The site considered here, on a Dps family protein from Sphingobacterium, posed the problem of binding a surface that is largely polar and acidic. One helix displays D136, E143 and E147 among small residues such as T139, G140 and T144. Beside them lie the aromatic ring of Y132 and loops around G6 and K130, whose backbone offers hydrogen-bonding partners. A binder must make up for the water it displaces from these groups.

The target sequence was: MQTNIGLTAPNADAVAAELAKLLADEFVLYIKTRNAHWNVTGDNFHANHIFFEEQYKQLDALIDSVAERMRKIGHYAPASMKMYSELTHLTEYSERANDGIGFMKDLLKDHESIIEFIRGNITPFSEKFKDYGTSDFVTGIMETHEEMAWMIRSNFR

The starting design, a 65-residue minibinder, was: GITPRERARIKRLTKNISILTKDLIKNLKKPNKSDETEEDIKNSIIQIASLSALLIALLQKIAGR

Folding the sequences together gives this model.
């Protein structure tokens, strides 16, 4: 889709490709956090059940923001499980212990992966692709993930 | 007050507006501007306006507290 928003089409295409990967990761992390919410057992069940719900609600807001950012720069957002599985760098949860700390360690790795992915794109978005608005946007997304990771990490000794 | 996250964003927006403005001035000074330079000028103006709107909205939110 052609826009008149201060971006060239090739640069908007490049930024959108990276946002699509981010969106896929956000959706996979969302489903994994839903899994933790639904299936956690054991020590601190009530607190963990509530904690994972708060986390996936934050992820739902991030998902919407990323998808709509793609729309704002003239691209459709990928919206199928097939596309998400092809684009994501995250691995689905394979452990069956279902304890709170086990879920939290796995989710923390994913948050850290997303943080690193975003950090690697902040400078290229502004300097290479001349999209200072999206660079600012993803910096905010990264900061929210850093806060969420801190909340997870604080459950560990 | 200003939160640390708000302070960081103000600094980032201000820096980026300055970079775009310097690039704009450089391009405006070029003789015999190519089509690519004219497009860069137009895009810089649009992005400066967009980032300025974000900065103004953030500052208004802070001032309204």
């Amino acid at each position: 889709m052609q826009t008149n928003i201060g971006l060239t089409a090739p640069n908007a295409d490049a930024v959108a490709a990276e946002l699509a990967k981010l969106l896929a990761d956000e959706f996979v992390l969302y489903i994994k956090t839903r899994n933790a919410h639904w299936n956690v057992t054991g020590d601190n069940f009530h607190a963990n059940h509530i904690f994972f719900e708060e986390q996936y609600k934050q992820l739902d807001a991030l998902i919407d923001s990323v998808a709509e950012r793609m729309r704002k720069i003239g691209h459709y957002a990928p919206a199928s499980m097939k596309m998400y599985s092809e684009l994501t760098h995250l691995t689905e949860y394979s452990e069956r212990a279902n304890d709170g700390i086990g879920f939290m360690k796995d989710l923390l790795k994913d948050h850290e992966s997303i943080i690193e992915f975003i950090r690697g794109n902040i400078t290229p978005f502004s300097e290479k692709f001349k999209d200072y608005g999206t660079s600012d946007f993803v910096t905010g997304i990264m900061e929210t993930h850093e806060e969420m990771a801190w909340m997870i990490r604080s459950n560990f000794r | 007050g200003i939160t640390p996250r708000e302070r960081a964003r103000i600094k980032r927006l201000t820096k980026n507006i300055s970079i775009l403005t310097k690039d704009l001035i450089k391009n405006l000074k070029k003789p015999n501007k190519s089509d690519e330079t004219e497009e860069d000028i137009k895009n810089s103006i649009i992005q400066i306006a967009s980032l300025s709107a974000l900065l103004i909205a953030l500052l208004q939110k802070i001032a309204g507290r």

All structures and outcomes described here were predicted by computation, and none was measured in an experiment.

In the starting model, the binder's first helix laid R5, R9 and R12 along the target's acidic residues and brought N16, I19 and L20 against target Y132. Its second helix met the target's loops through K42, N43, I46 and Q47. Each mutant was built on the best design so far, the running best, and compared with it. Swaps always refer to binder positions.

The first mutant combined R5M and I46H, and what the pair did to predicted binding was weaken it greatly. R5, in the first helix, had formed a salt bridge with target E143 and hydrogen bonds to T144 and the backbone of G140. I46, in the second, had rested against target I5 and G6. The mutant could not be placed reliably on the target. Methionine lacks arginine's charge and hydrogen-bond donors, and histidine is more polar than isoleucine, so either swap might have been responsible.

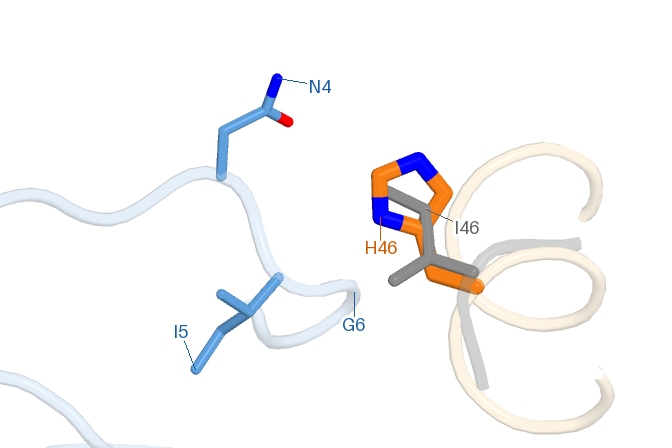
The I46H swap is shown beside target N4, I5 and G6, with the old side chain in gray, the new one in orange and target residues in blue, as in all the close-ups. These views use one predicted model apiece and draw its polar contacts as dashes; a bond that most other predictions lack is treated as absent in the text.

Put simply, S18G left the binder predicted to hold the target about as tightly as before. This position in the first helix made no lasting contact with the target as either serine or glycine. A salt bridge appeared between binder R12 and target E143, but brought no evident gain, and the design stayed unchanged.

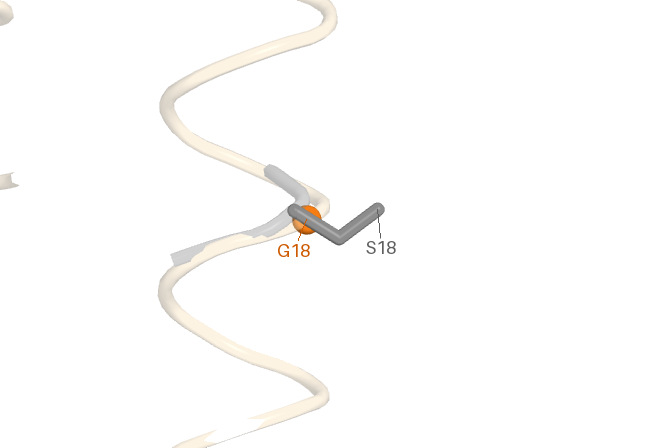
The S18G swap is shown with no target residue near enough to be drawn.

For the mutant carrying L13M and Q47N, predicted affinity was far lower than for the running best. L13 had leaned on target D136, while Q47 had hydrogen-bonded to the backbone of target G6, K130 and Y132, linking separate stretches of the chain. No dependable binding arrangement emerged. Asparagine keeps the amide but is one carbon shorter, and may have been unable to reach those partners, although a contribution from L13M could not be excluded.

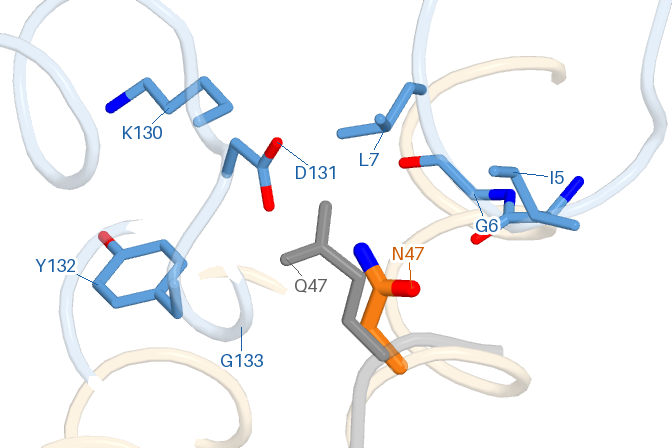
Q47N, laid onto the earlier design's pose, is shown with target I5, G6, L7 and K130 to G133.

The effect of R5K alone was to weaken predicted binding. Lysine formed a salt bridge with target E147, but gave up arginine's contacts with G140, E143 and T144. Positive charge was therefore not sufficient. Arginine's flat guanidinium group can donate hydrogen bonds in several directions at once, which probably suited this cluster of acceptors better than lysine's compact amine.

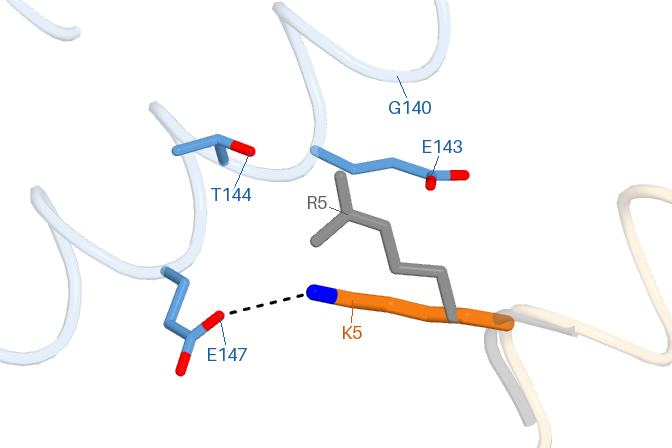
R5K is shown with target G140, E143, T144 and E147.

Together, E39Q and L54D made the binder grip the target more tightly in the prediction. Both lie in the second helix. Position 39 had no steady partner before or after. L54 had only grazed target D136, and the new aspartate placed a negative charge near that acid, which would ordinarily be unfavorable. These contacts did not explain the gain, and neither swap could be credited alone. Both were carried forward in the new running best, in which binder R5 also reached target E147 and binder K42 no longer held its initial hydrogen bond to target N4.

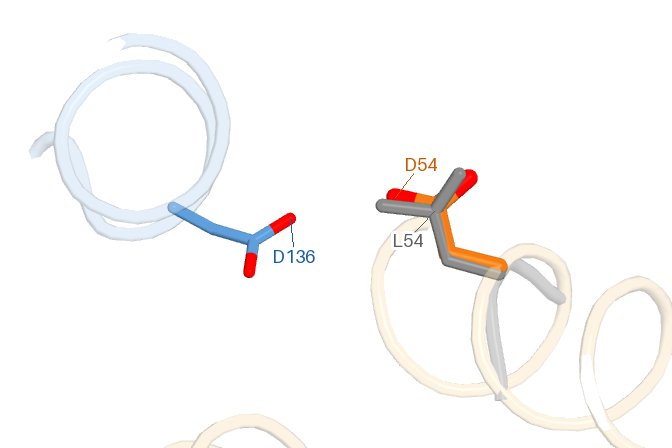
L54D is shown next to target D136.

With K42D and N43S, the computed affinity fell below that of the running best. Position 42 had no stable contact as lysine or aspartate. N43 had lain against target G6, and serine kept that contact while adding a hydrogen bond to the G6 backbone. Binder Q47, however, ceased to pack against G6. The new bond may have come at the price of a poorer fit along the loop, though this mutant alone could not separate the swaps.

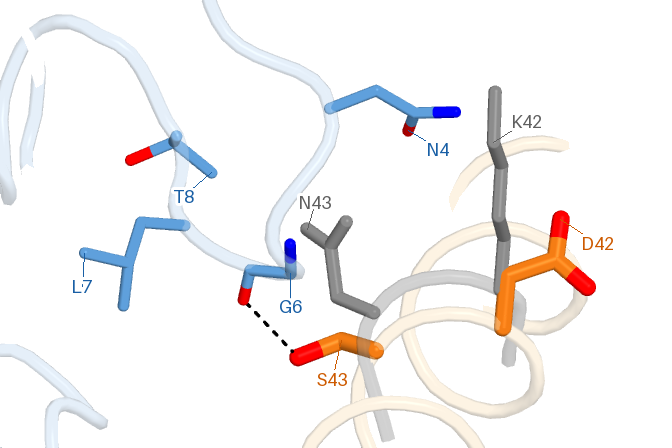
N43S and K42D are shown with target N4, G6, L7 and T8.

What K42N and Q47H did to modelled binding was weaken it severely, leaving no trustworthy placement on the target. K42 had no steady contact to lose, so suspicion fell mainly on position 47. Histidine can form hydrogen bonds, but its rigid ring probably could not reproduce the way glutamine met the backbone of target G6, K130 and Y132.

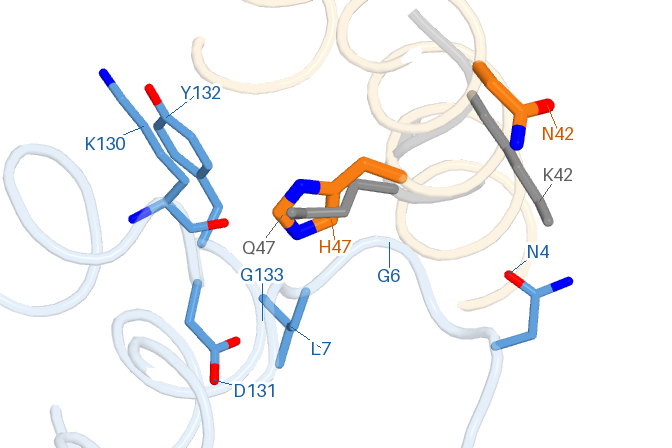
Q47H and K42N are shown with target N4, G6, L7 and K130 to G133.

The pairing of R5E with I46V gave a binder expected to stick much less tightly. Valine preserved the contacts that isoleucine had made with target I5 and G6. Glutamate, in contrast, only brushed target E143, and arginine's salt bridges and hydrogen bonds were gone. Reversing the charge beside E143 and E147 was the likelier cause, although the swaps were not tested separately.

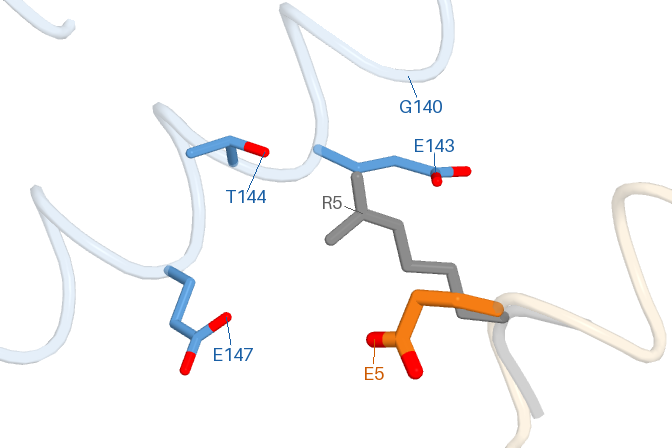
R5E is shown with target G140, E143, T144 and E147.

For R5I, predicted affinity was far below that of the running best. Isoleucine scarcely reached target E143 and replaced none of the polar bonds to G140, E143, T144 and E147. Since this swap stood alone, it showed that a large loss did not require charge repulsion. A short, branched hydrocarbon apparently had little to offer this patch.

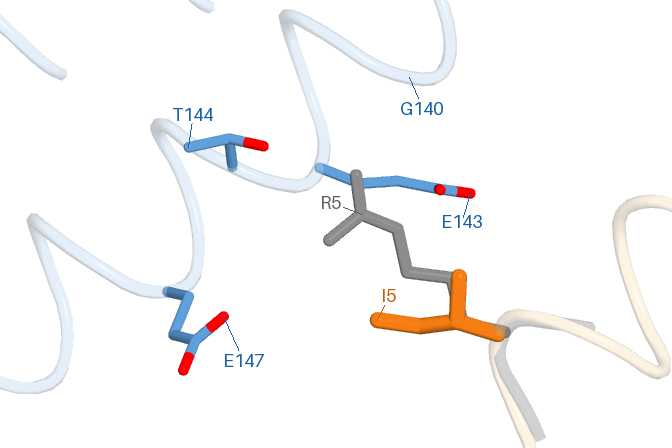
R5I is shown with target G140, E143, T144 and E147.

The swaps I19A and L51I left predicted binding essentially as it was. These positions, one in each helix, both touched target Y132 before and after. Elsewhere, binder L13 gained contact with target D136, and binder D23 formed a salt bridge with target K130. The edge of the Y132 contact seemed to tolerate some change in nonpolar shape, unless gains and losses had cancelled. Neither swap was retained.

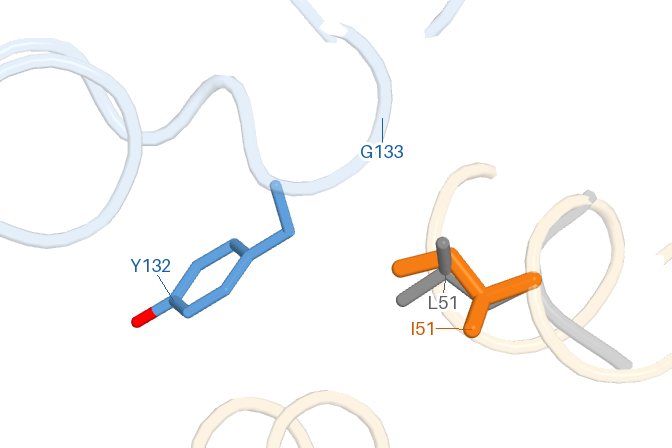
L51I is shown with target Y132 and G133.

In plain terms, R5Q and L20S made the modelled binder hold the target far less tightly, and no convincing complex was found. Glutamine could not replace arginine's salt bridges with target E143 and E147, while serine removed the nonpolar side chain that L20 had set against target Y132. Given the earlier results at position 5, the loss said little about L20 itself.

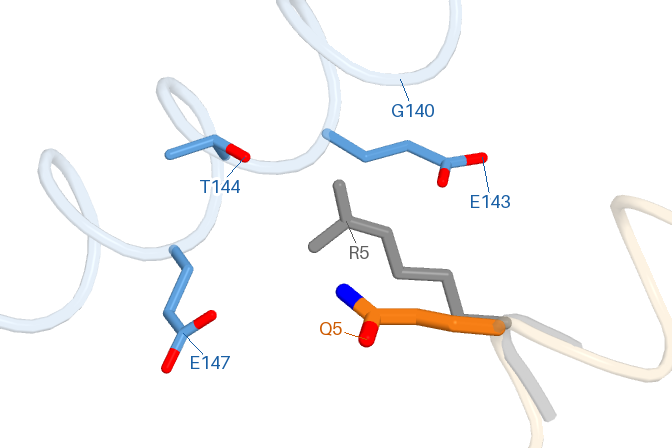
R5Q is shown with target G140, E143, T144 and E147.

With K42D alone, predicted affinity was similar to that of the running best, which was kept. Neither side chain engaged the target consistently, so even a charge reversal was tolerated. This result also pointed to N43S, alone or in combination, as the source of the earlier loss with K42D and N43S, despite serine's added hydrogen bond.

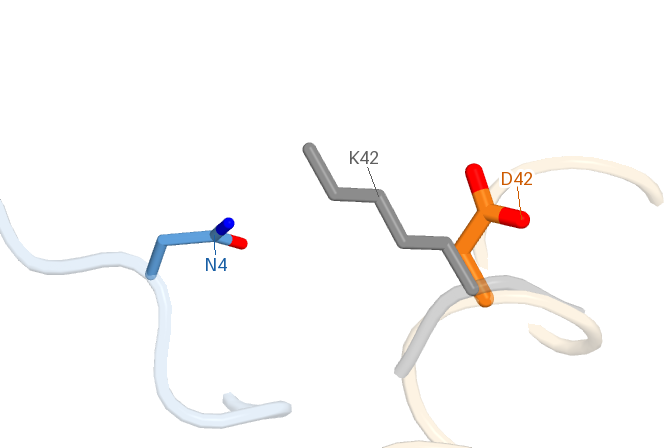
K42D is shown near target N4.

What N16F did to predicted binding was strengthen it. Asparagine, in the first helix, had touched only target Y132, whereas phenylalanine packed against S126, Y132, S135 and D136. Binder R12 and L13 also gained packing against D136. The larger ring probably filled space beside the tyrosine, covering more surface without burying a polar group of its own. N16F was carried forward, and this mutant became the running best.

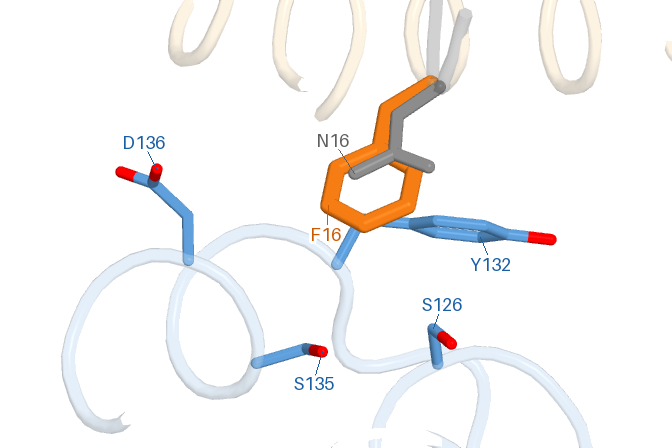
N16F is shown with target S126, Y132, S135 and D136.

R9Y produced a binder predicted to stick much more weakly. R9, one turn along the first helix from R5, had packed against target D136 and formed a salt bridge with it. With tyrosine there, the binder had no reliable position on the target. An aromatic ring had helped at position 16, but here it removed a countercharge to D136, and its bulk may also have fitted poorly.

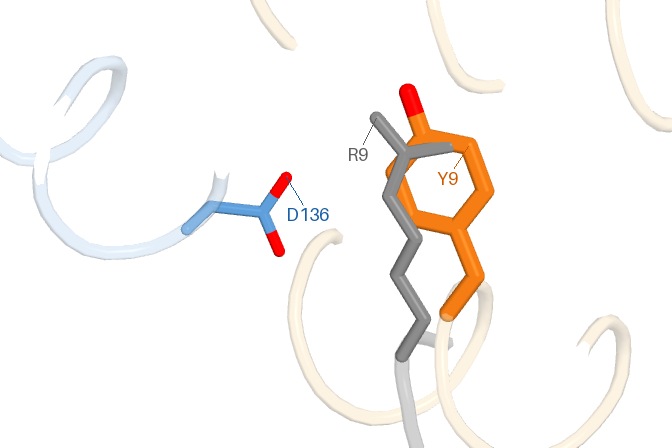
R9Y is shown next to target D136.

For R5A with R9S, the expected affinity was far lower than for the running best, and no credible binding mode remained. Both side chains were too short and uncharged to replace the arginines' salt bridges with target E143 and D136. With crowding an unlikely explanation, the result suggested that the lost interactions themselves mattered, though it could not apportion the damage.

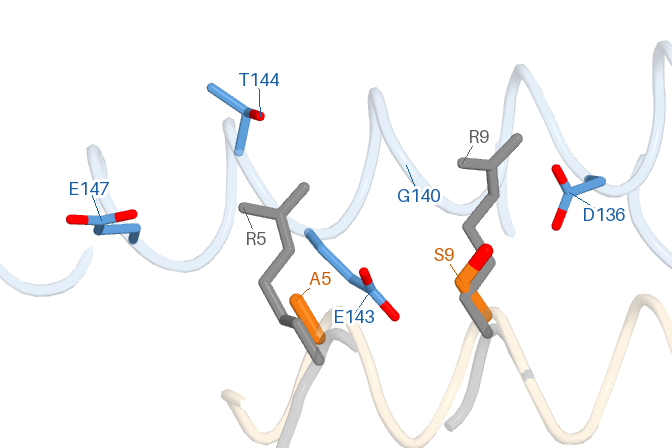
R5A and R9S are shown with target D136, G140, E143, T144 and E147.

The single swap Q47T weakened predicted binding. Threonine touched target Y132 but made none of glutamine's hydrogen bonds to the backbone of G6, K130 and Y132. In the first helix, binder R12 and F16 also lost packing against target D136, and I19 lost it against Y132. Glutamine's reach and amide thus appeared to help seat the whole binder, consistent with the losses in the mutants containing Q47N or Q47H.

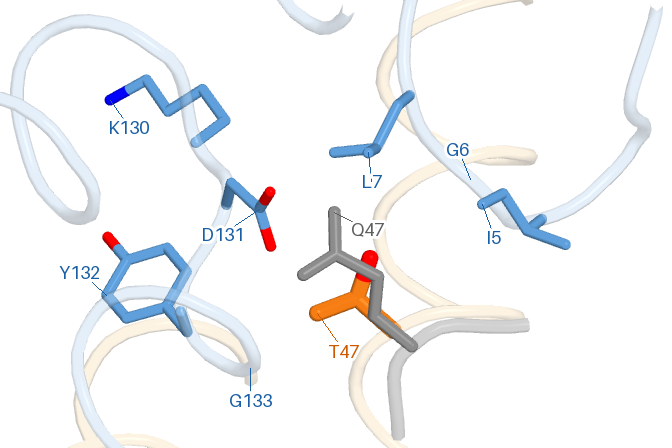
Q47T is shown with target I5, G6, L7 and K130 to G133.

Put simply, R5Y and L51Y made the binder adhere far less tightly in the model, which yielded no well-defined complex. Tyrosine at position 5 could not supply the salt bridge to target E143, and at position 51 it may have crowded target Y132, where leucine had rested. The loss of R5 offered a sufficient explanation, so the effect of L51Y remained uncertain.

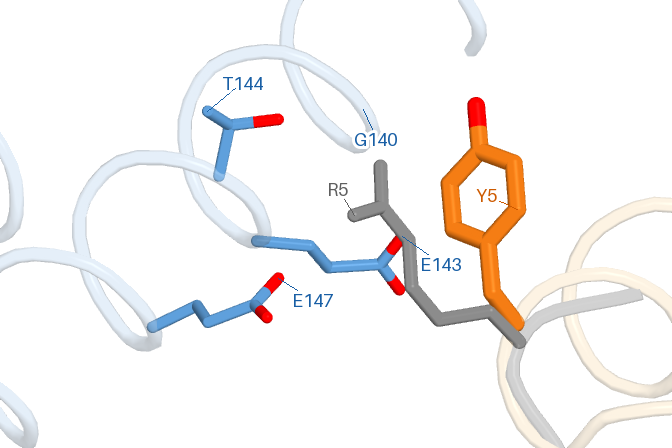
R5Y, laid onto the earlier design's pose, is shown with target G140, E143, T144 and E147.

The best design overall carried N16F, E39Q and L54D. It was predicted to bind far better than the starting design, and its interface was modelled with confidence.

Its sequence was: GITPRERARIKRLTKFISILTKDLIKNLKKPNKSDETEQDIKNSIIQIASLSADLIALLQKIAGR

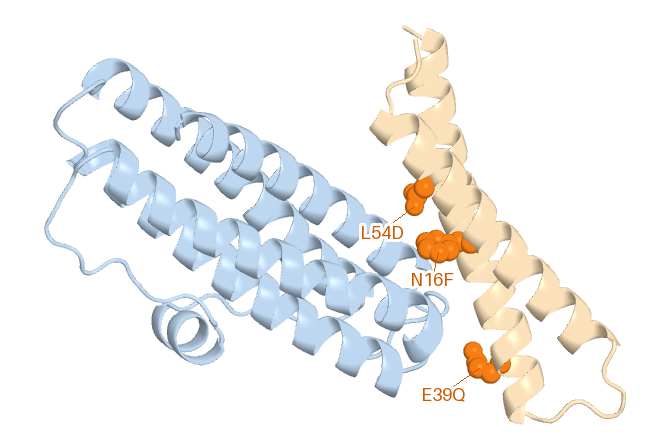
The whole final complex is shown with the target in pale blue, the binder in pale orange and the side chains that differ from the start as orange spheres.

Taken together, the predictions favored a binder with arginines along the target's acidic helix: R5 against G140 and E143, and R9 and R12 against D136. Even lysine fell short at position 5, while R12 was never varied. They favored phenylalanine at binder position 16 beside target Y132, with nonpolar residues at 19, 20 and 51 around the same ring. At the loops, they favored glutamine at 47 for its backbone hydrogen bonds, with N43 and a nonpolar residue at 46 lying against target G6. Q39 and D54 helped as a pair for reasons that remained unclear, and positions 18 and 42 tolerated the single swaps tried. The changes to avoid, by these predictions, were replacing R5 or R9, shortening or stiffening the side chain at 47, and probably trading N43 for serine.